Mutating a minibinder against a Streptomyces RidA family protein

The target is a RidA family protein from Streptomyces: MADLTHITGQAPHLPGAVRAGDLIVTSGIVDPAIFQDVPPPSFRDQAQAALAQLLSFVTEAGGSADSVLRVEAYIGRAEDHSEWNEVYTAVWPVPGPARTTVVTSFAIPGIKIEMQAIAVRS

The starting design is a 65-residue minibinder: NSKFSKNYREFYKKLLKILLKAFKGELNKEEFKEAVEELLEEAEEKGLDVSQVAKRMRKIVKKYQ

Modelled complex:
């Protein structure tokens, strides 16, 4: 079994990513502003900030946007799905990673999108 | 609060753009380093609290030099 490497994340109990051999998996990633005493950003701003964070964790773990295999996203409102597609496809042109997007309620107020990825070292 | 939020949003938009350019091969290692350093200097000048992301990006830049 490969040893685990933990990439420091947004909270002590939420590593940015965990790597085992070539496999990289991230925690659920949100816009860091959610953890600050500021008004929650718009959906687009949260999606862009969360993506920047997600990719920085994948990169520190040894991957890249090209080596992301799967993206799972949770959005608070179905109405934001088209905007999520715009932000997503700016990062990953077709065909892109394997993908799931689900509408859900969040435990923490202010979250409009949360995402996670499975990637490989590149 | 609105100026802080605007500067914070601009920081992450720029970071995402830099990462995407690097991914597409549009930045070599020195250009990537310079783009990251300029972004982090701008954030410091604006008083943004992005220390955790800044540490990560400096680590990434150093690792691939």
């Amino acid at each position: 079994m490969a040893d685990l490497t933990h990439i420091t994340g947004q909270a002590p109990h939420l590593p940015g990513a965990v790597r085992a051999g070539d496999l990289i998996v991230t925690s659920g990633i949100v816009d860091p502003a959610i953890f600050q005493d500021v008004p929650p950003p718009s959906f687009r701003d949260q999606a862009q900030a969360a993506l920047a964070q997600l990719l920085s964790f994948v990169t520190e773990a040894g991957g890249s946007a090209d080596s992301v295999l799967r993206v799972e996203a949770y959005i608070g409102r179905a109405e934001d799905h088209s905007e999520w597609n715009e932000v997503y496809t700016a990062v990953w042109p077709v065909p892109g990673p394997a993908r799931t997007t689900v509408v859900t309620s969040f435990a923490i107020p202010g979250i409009k999108i949360e995402m996670q990825a499975i990637a490989v070292r590149s | 609060n609105s100026k802080f939020s605007k500067n914070y949003r601009e920081f992450y938009k720029k970071l995402l753009k830099i990462l995407l350019k690097a991914f597409k091969g549009e930045l070599n290692k020195e250009e990537f380093k310079e783009a990251v350093e300029e972004l982090l200097e701008e954030a410091e000048e604006k008083g943004l609290d992005v220390s955790q992301v800044a540490k990560r990006m400096r680590k990434i830049v150093k690792k691939y030099q």

Every structure and outcome here is computed, so a prediction rather than an experiment settles each verdict.

Round 1. What is the verdict on proline in place of the binder's Leu19? Strongly unfavourable, with far weaker predicted binding, so the starting sequence remains the working design. Leu19, in helix 1, only grazes the target's Ala52, Leu55 and Ser56, yet the variant cannot be placed reliably on the target. Proline lacks the backbone hydrogen a helix needs, so a distorted helix is a likelier cause than lost contact.

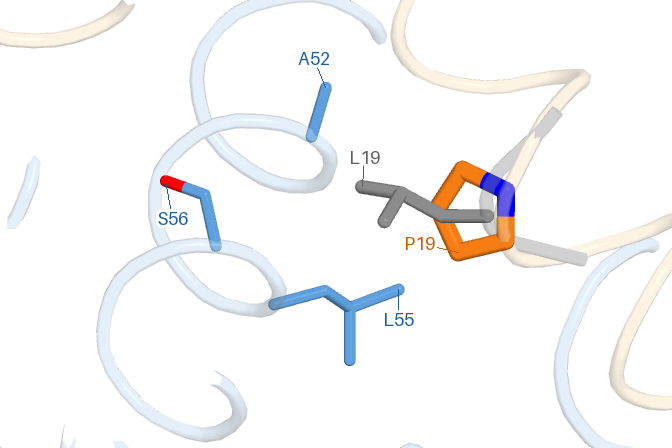
Proline in place of Leu19 beside the target's Ala52, Leu55 and Ser56, with the old side chain gray, the new one orange and target residues blue. These views use one predicted model apiece and draw its polar contacts as dashes; the discussion ignores those that don't recur across predictions.

Round 2. Would glutamate in place of Phe4 give a better binder? No, the prediction is an equivalent one, and Phe4 stays. Either side chain rests against the target's Val38 from the start of helix 1, suggesting that a ring is dispensable here. Elsewhere, the binder's Arg56 and Lys63 gain hydrogen bonds to the target's backbone, while Tyr8 loses one and Lys13 leaves the target's Gln48.

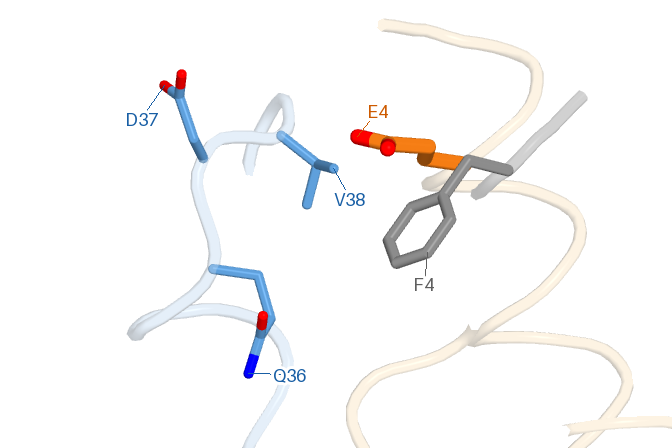
Glutamate in place of Phe4, with the target's Gln36, Asp37 and Val38.

Round 3. Where does a variant with phenylalanine in place of Leu20 and lysine in place of Arg56 land relative to the working design? Far below it in predicted binding, and both mutations are dropped. Leu20, in helix 1, touches the target's Val91. Arg56, in helix 3, hydrogen-bonds to the target's Gln53 and Ser56, lies against Phe57 and forms a salt bridge with Glu60. The variant has no dependable binding position. Lysine keeps the charge but lacks arginine's branched set of hydrogen-bond donors, a plausible cost, though the bulkier phenylalanine may also matter.

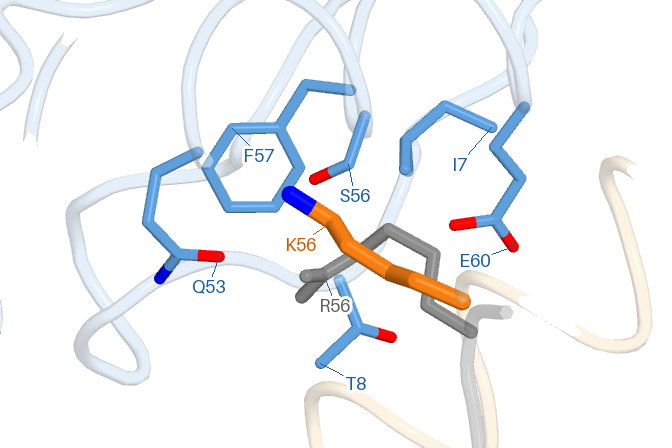
Lysine in place of Arg56, laid onto the earlier design's pose, with the target's Gln53, Ser56, Phe57 and Glu60.

Round 4. Do asparagine in place of Phe23 and proline in place of Ile60 leave the target bound more firmly? No, it is predicted to be bound far less firmly, and neither is kept. Phe23, late in helix 1, meets the target's Ala65, while Ile60 sits against the target's Thr59 and Glu60. No convincing complex emerges after the change. Proline probably disturbs helix 3, obscuring whatever asparagine does.

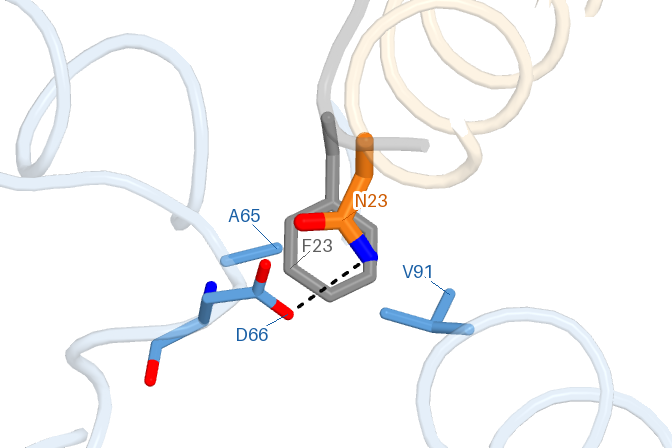
Asparagine in place of Phe23, with the target's Ala65, Asp66 and Val91.

Round 5. Would aspartate in place of Phe23 disrupt binding? No, it greatly enhances predicted binding and joins the working design. Where phenylalanine simply leans on the target's Ala65, aspartate hydrogen-bonds to the target's Ser64 and the backbone of Ala65 and Asp66. This loop appears to reward a small polar partner. The gain comes despite the like charge of the target's Asp66 nearby, and despite the binder's Tyr8 losing its hold on the target's Ala33.

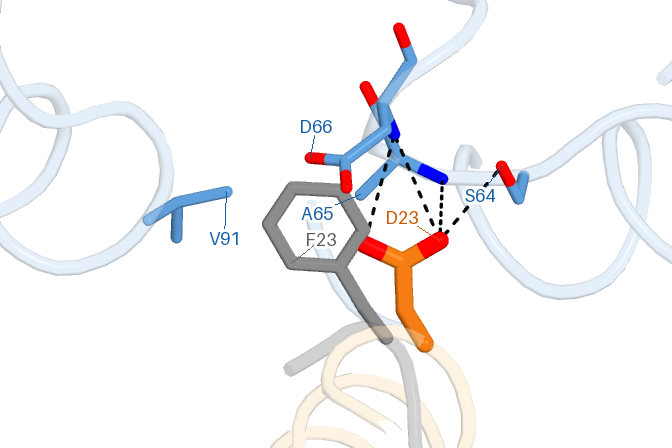
Aspartate in place of Phe23, with the target's Ser64, Ala65, Asp66 and Val91.

Round 6. What is the verdict on tyrosine in place of Asp23 and proline in place of Arg56? Unfavourable, with much weaker computed binding, so the working design stands. The variant finds no clear seat on the target. Tyrosine returns a large ring to the target's Ser64 loop, while proline removes arginine's polar network and may bend helix 3. Either could be responsible.

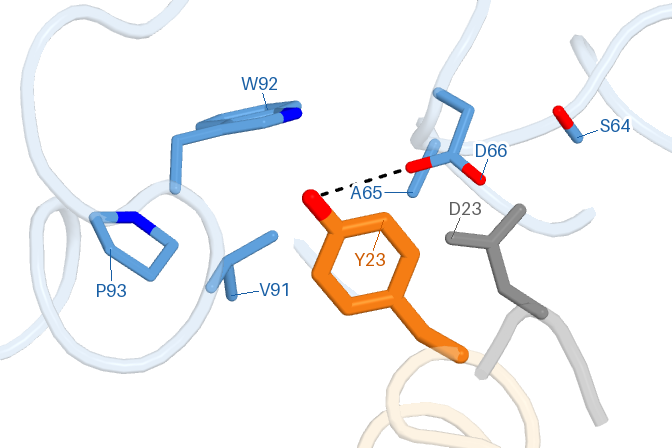
Tyrosine in place of Asp23, with the target's Ser64, Ala65, Asp66 and Val91.

Round 7. Would tyrosine in place of Phe4 and leucine in place of Ser5 give a better binder? Yes, a better one is predicted, and both are carried forward. Tyr4 keeps the contact with the target's Val38 and adds a hydrogen bond to its Gln36. Ser5 hardly reaches the target's Val38 and Pro39, whereas Leu5 settles against both nonpolar residues. Further along helix 1, Tyr8 regains the target's Ala33 and hydrogen-bonds to its Asp31. Both mutations look useful, but their shares cannot be separated.

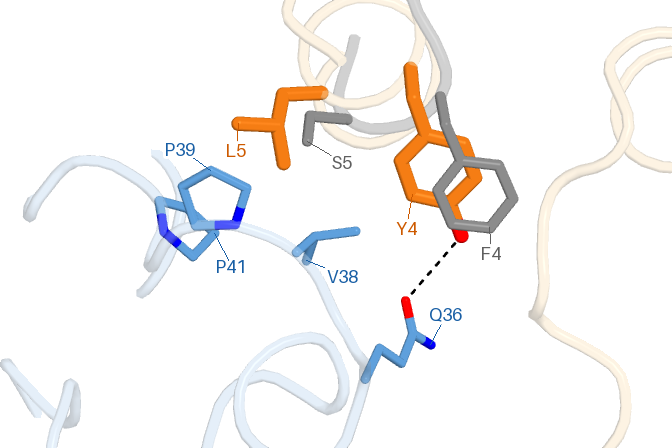
Tyrosine in place of Phe4 and leucine in place of Ser5, with the target's Gln36, Val38, Pro39 and Pro41.

Round 8. Where do lysine in place of Tyr8 and asparagine in place of Asp23 put the binder? Far below the working design in the prediction, so both are discarded. Lys8 trades tyrosine's bonds to the target's Asp31 and Ala33 for one to Gln36. The binder's Tyr4 loses its own bond there, and both it and Leu5 leave the target's Val38. Asn23 actually extends the hydrogen bonding to the target's Ser64 loop, so suspicion falls mainly on position 8.

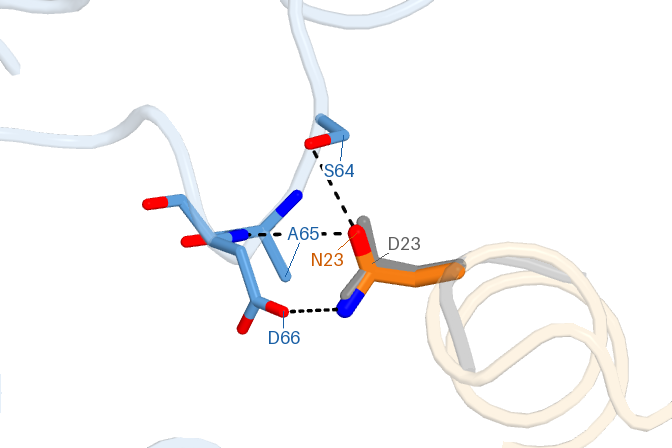
Asparagine in place of Asp23, with the target's Ser64, Ala65 and Asp66.

Round 9. Is the target held more firmly with tryptophan in place of Ile60 and arginine in place of Lys63? No, far less firmly as modelled, and helix 3 stays as it is. Ile60 lies against the target's Thr59 and Glu60; Trp60 covers Ser56 and Thr59 and hydrogen-bonds to Glu60. Arg63 bonds to the target's backbone at Thr59 as well as Glu60. These contacts alone do not explain the drop. However, the binder's Leu5, Leu15 and Leu16 all lose some packing, so the added bulk may unsettle helix 1.

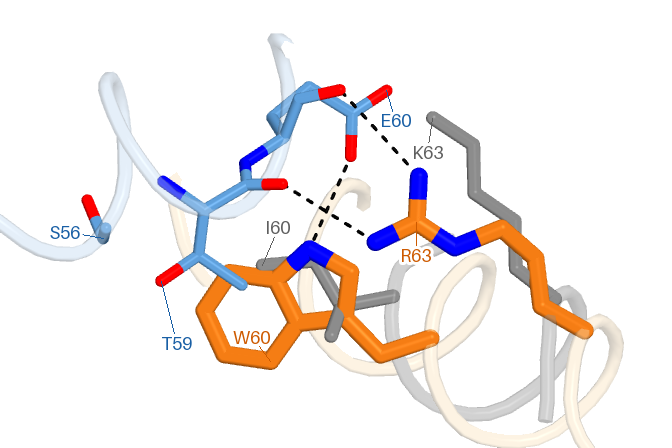
Tryptophan in place of Ile60 and arginine in place of Lys63, with the target's Ser56, Thr59 and Glu60.

Round 10. Would serine in place of Asn1 disrupt binding? No, predicted binding looks undisturbed, and the working design keeps Asn1. Neither residue makes lasting contact with the target from this tip of the chain, which probably explains the indifference.

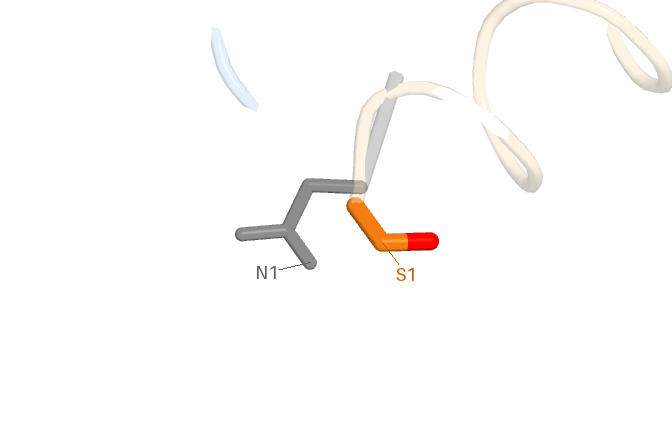
Serine in place of Asn1, with no target residue near enough to be drawn.

Round 11. What is the verdict on glutamine in place of Leu20 and alanine in place of Arg56? Sharply unfavourable for predicted binding, and neither is adopted. The variant's placement is too uncertain to read contacts from. Glutamine offers a polar group to the target's nonpolar Val91, and alanine cannot reproduce arginine's bonds to the target's Gln53, Ser56 and Glu60. Both losses may contribute.

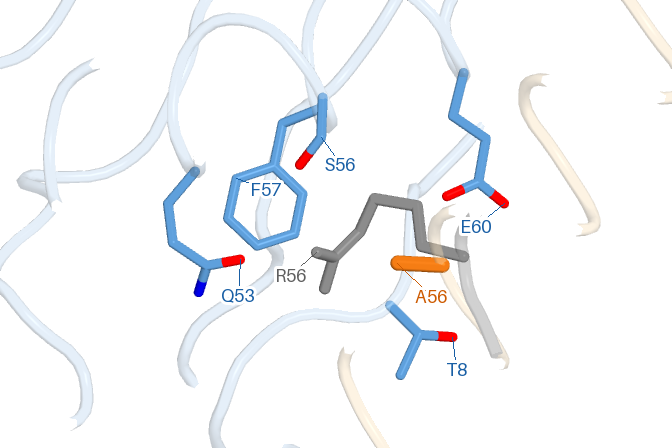
Alanine in place of Arg56, laid onto the earlier design's pose, with the target's Gln53, Ser56, Phe57 and Glu60.

Round 12. Would valine in place of Asp49 and serine in place of Lys59 make a better binder? No, a far worse one is expected, so both are set aside. Asp49, in the loop before helix 3, touches the target's Gln36 and bonds to it through the backbone, while Lys59 pairs with the target's Glu60. No reliable complex is found for the variant. Branched valine might reshape the loop, and serine cannot form a salt bridge, but the cause is unresolved.

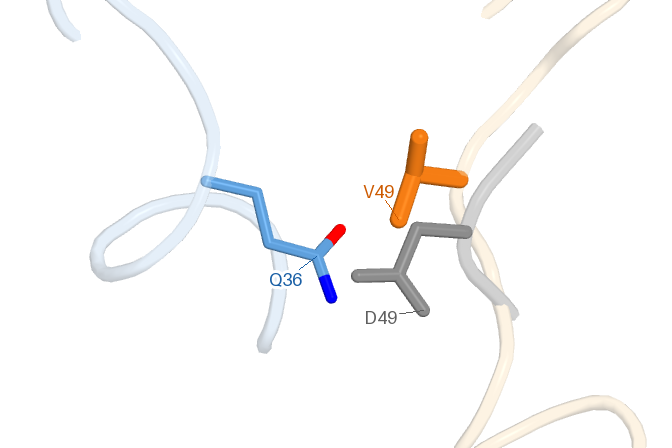
Valine in place of Asp49, with the target's Gln36.

Round 13. Where does a variant with serine in place of Asp23 and arginine in place of Lys59 land? Above the working design in predicted binding, and it becomes the new one. Ser23 keeps the hydrogen bond to the target's Ser64, adds others to Asp66 and the backbone of Ala65 and Asp66, and removes the close pairing of negative charges. Arg59 retains the salt bridge to the target's Glu60, though not lysine's packing. Relief of repulsion is an attractive explanation, but neither mutation is tested alone.

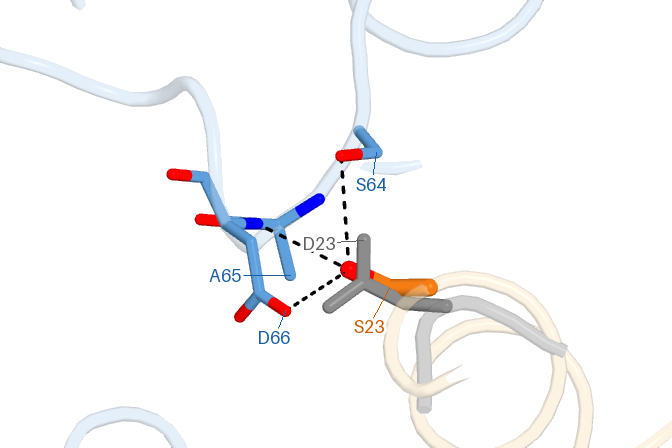
Serine in place of Asp23, with the target's Ser64, Ala65 and Asp66.

Round 14. Do asparagine in place of Leu19 and threonine in place of Asp49 tighten the hold on the target? No, the computed hold is far looser, and both are rejected. In the working design, Leu19 lies against the target's Leu55 and Ser56, and Asp49 meets the target's Gln36. The variant has no well-defined bound arrangement. Asparagine is probably a poor partner for the target's leucine, although the loop change could also be costly.

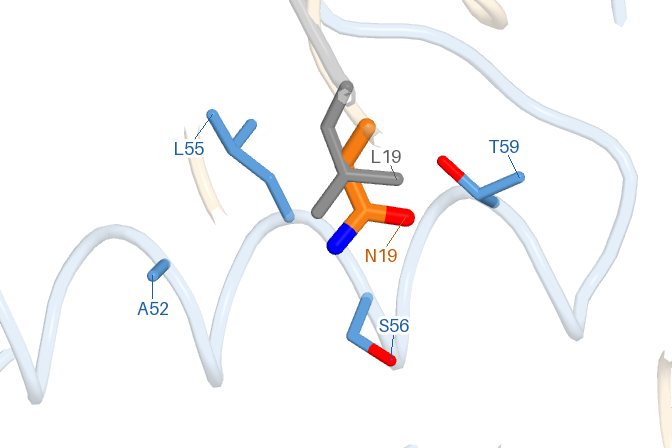
Asparagine in place of Leu19, with the target's Ala52, Leu55, Ser56 and Thr59.

Round 15. Would asparagine in place of Arg9 and phenylalanine in place of Arg56 disrupt binding? Yes, predicted binding weakens, so both arginines stay. Their salt bridges, from helix 1 to the target's Asp45 and from helix 3 to its Glu60, disappear, and the binder sits differently. Asn9 now makes a backbone hydrogen bond to the target's Ser56, and Phe56 lies on the target's Ala65, Asp66 and Val91. The shift suggests that one or both charge pairs help orient the binder.

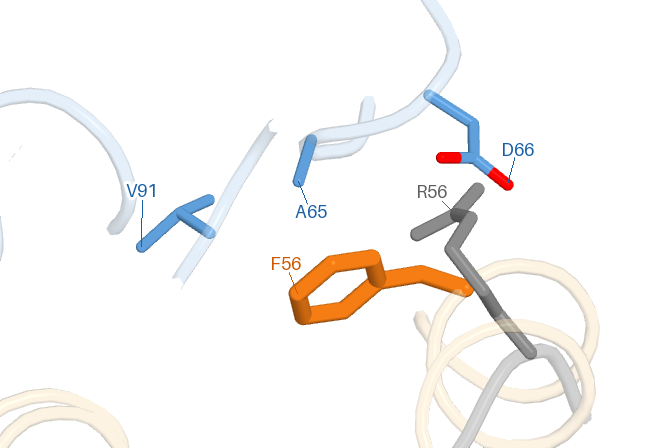
Phenylalanine in place of Arg56, with the old binder laid onto the new pose beside the target's Ala65, Asp66 and Val91.

Round 16. What is the verdict on aspartate in place of Tyr8 and tyrosine in place of Leu20? Unfavourable, with far weaker modelled binding, and neither is retained. Tyr20 keeps leucine's contact with the target's Val91 and also reaches Pro93. Asp8 loses all steady contact, perhaps because it is short and shares the charge of the target's Asp31. The binder's Tyr4 and Leu5 also leave the target's Val38, and Tyr12 leaves the target's Pro32. The resemblance to round 8 implicates position 8 without isolating it.

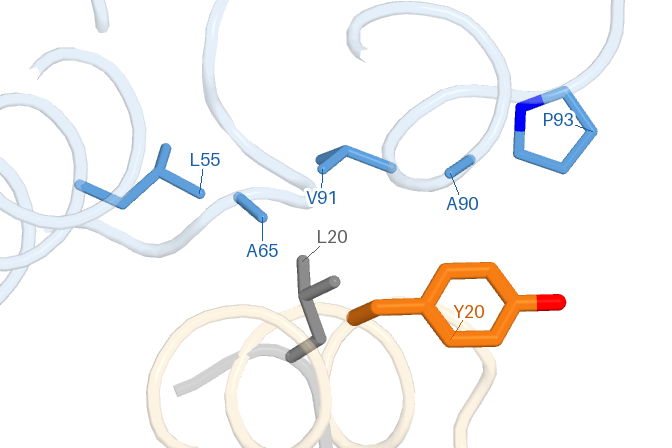
Tyrosine in place of Leu20, with the target's Leu55, Ala65, Val91 and Pro93.

Round 17. Would glutamine in place of Val53 give a better binder? No, an equivalent one is predicted, and Val53 stays. From helix 3, valine only brushes the target's Gln53 and Ser56, whereas glutamine hydrogen-bonds to both. The binder's Lys13 and Asp49 lose some packing, however, and the new bonds may do little more than replace bonds to water.

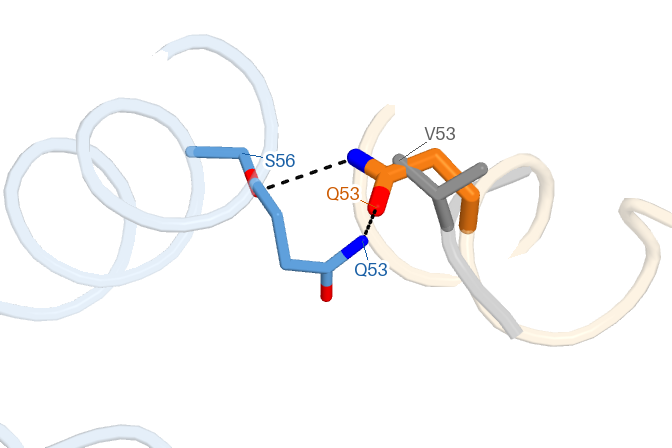
Glutamine in place of the binder's Val53, with the target's Gln53 and Ser56.

The best design overall, predicted to bind far better than the start, has tyrosine in place of Phe4, leucine in place of Ser5, serine in place of Phe23 and arginine in place of Lys59: NSKYLKNYREFYKKLLKILLKASKGELNKEEFKEAVEELLEEAEEKGLDVSQVAKRMRRIVKKYQ

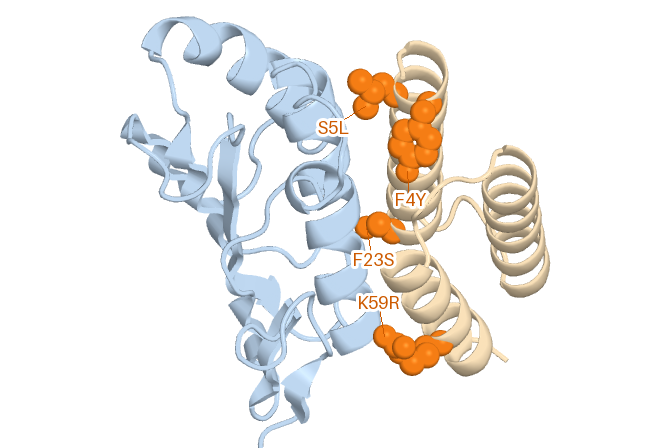
The whole final complex, with the target pale blue, the binder pale orange and side chains that differ from the start as orange spheres.

The predictions favour a binder whose helix 1 presents a nonpolar stripe. Tyr12, Leu15, Leu16, Leu19 and Leu20 together cover the target's Pro32, Ala49, Leu51, Ala52, Leu55 and Val91. At one end, the preferred combination is Tyr4, Leu5 and Tyr8, which pack and hydrogen-bond along the target's stretch from Asp31 to Pro39, with position 4 appearing tolerant. At the other, position 23 does best with a small hydrogen-bonding side chain facing the target's Ser64 to Asp66. Aspartate there gives the only gain traced to a single mutation, and serine does better still when accompanied by Arg59.

Around that stripe, the predictions favour positive side chains opposite the target's acids: Arg9 for Asp45, and Arg56 and Arg59 for Glu60, with a moderately sized nonpolar Ile60 alongside. They disfavour proline within the helices. On the less certain evidence of paired mutations, they also disfavour replacing Tyr8, Asp49 or Arg56, exchanging Leu19 or Leu20 for polar residues, and adding bulk at positions 20 or 60. Extra hydrogen bonds alone do not ensure stronger predicted binding, especially when packing is lost elsewhere.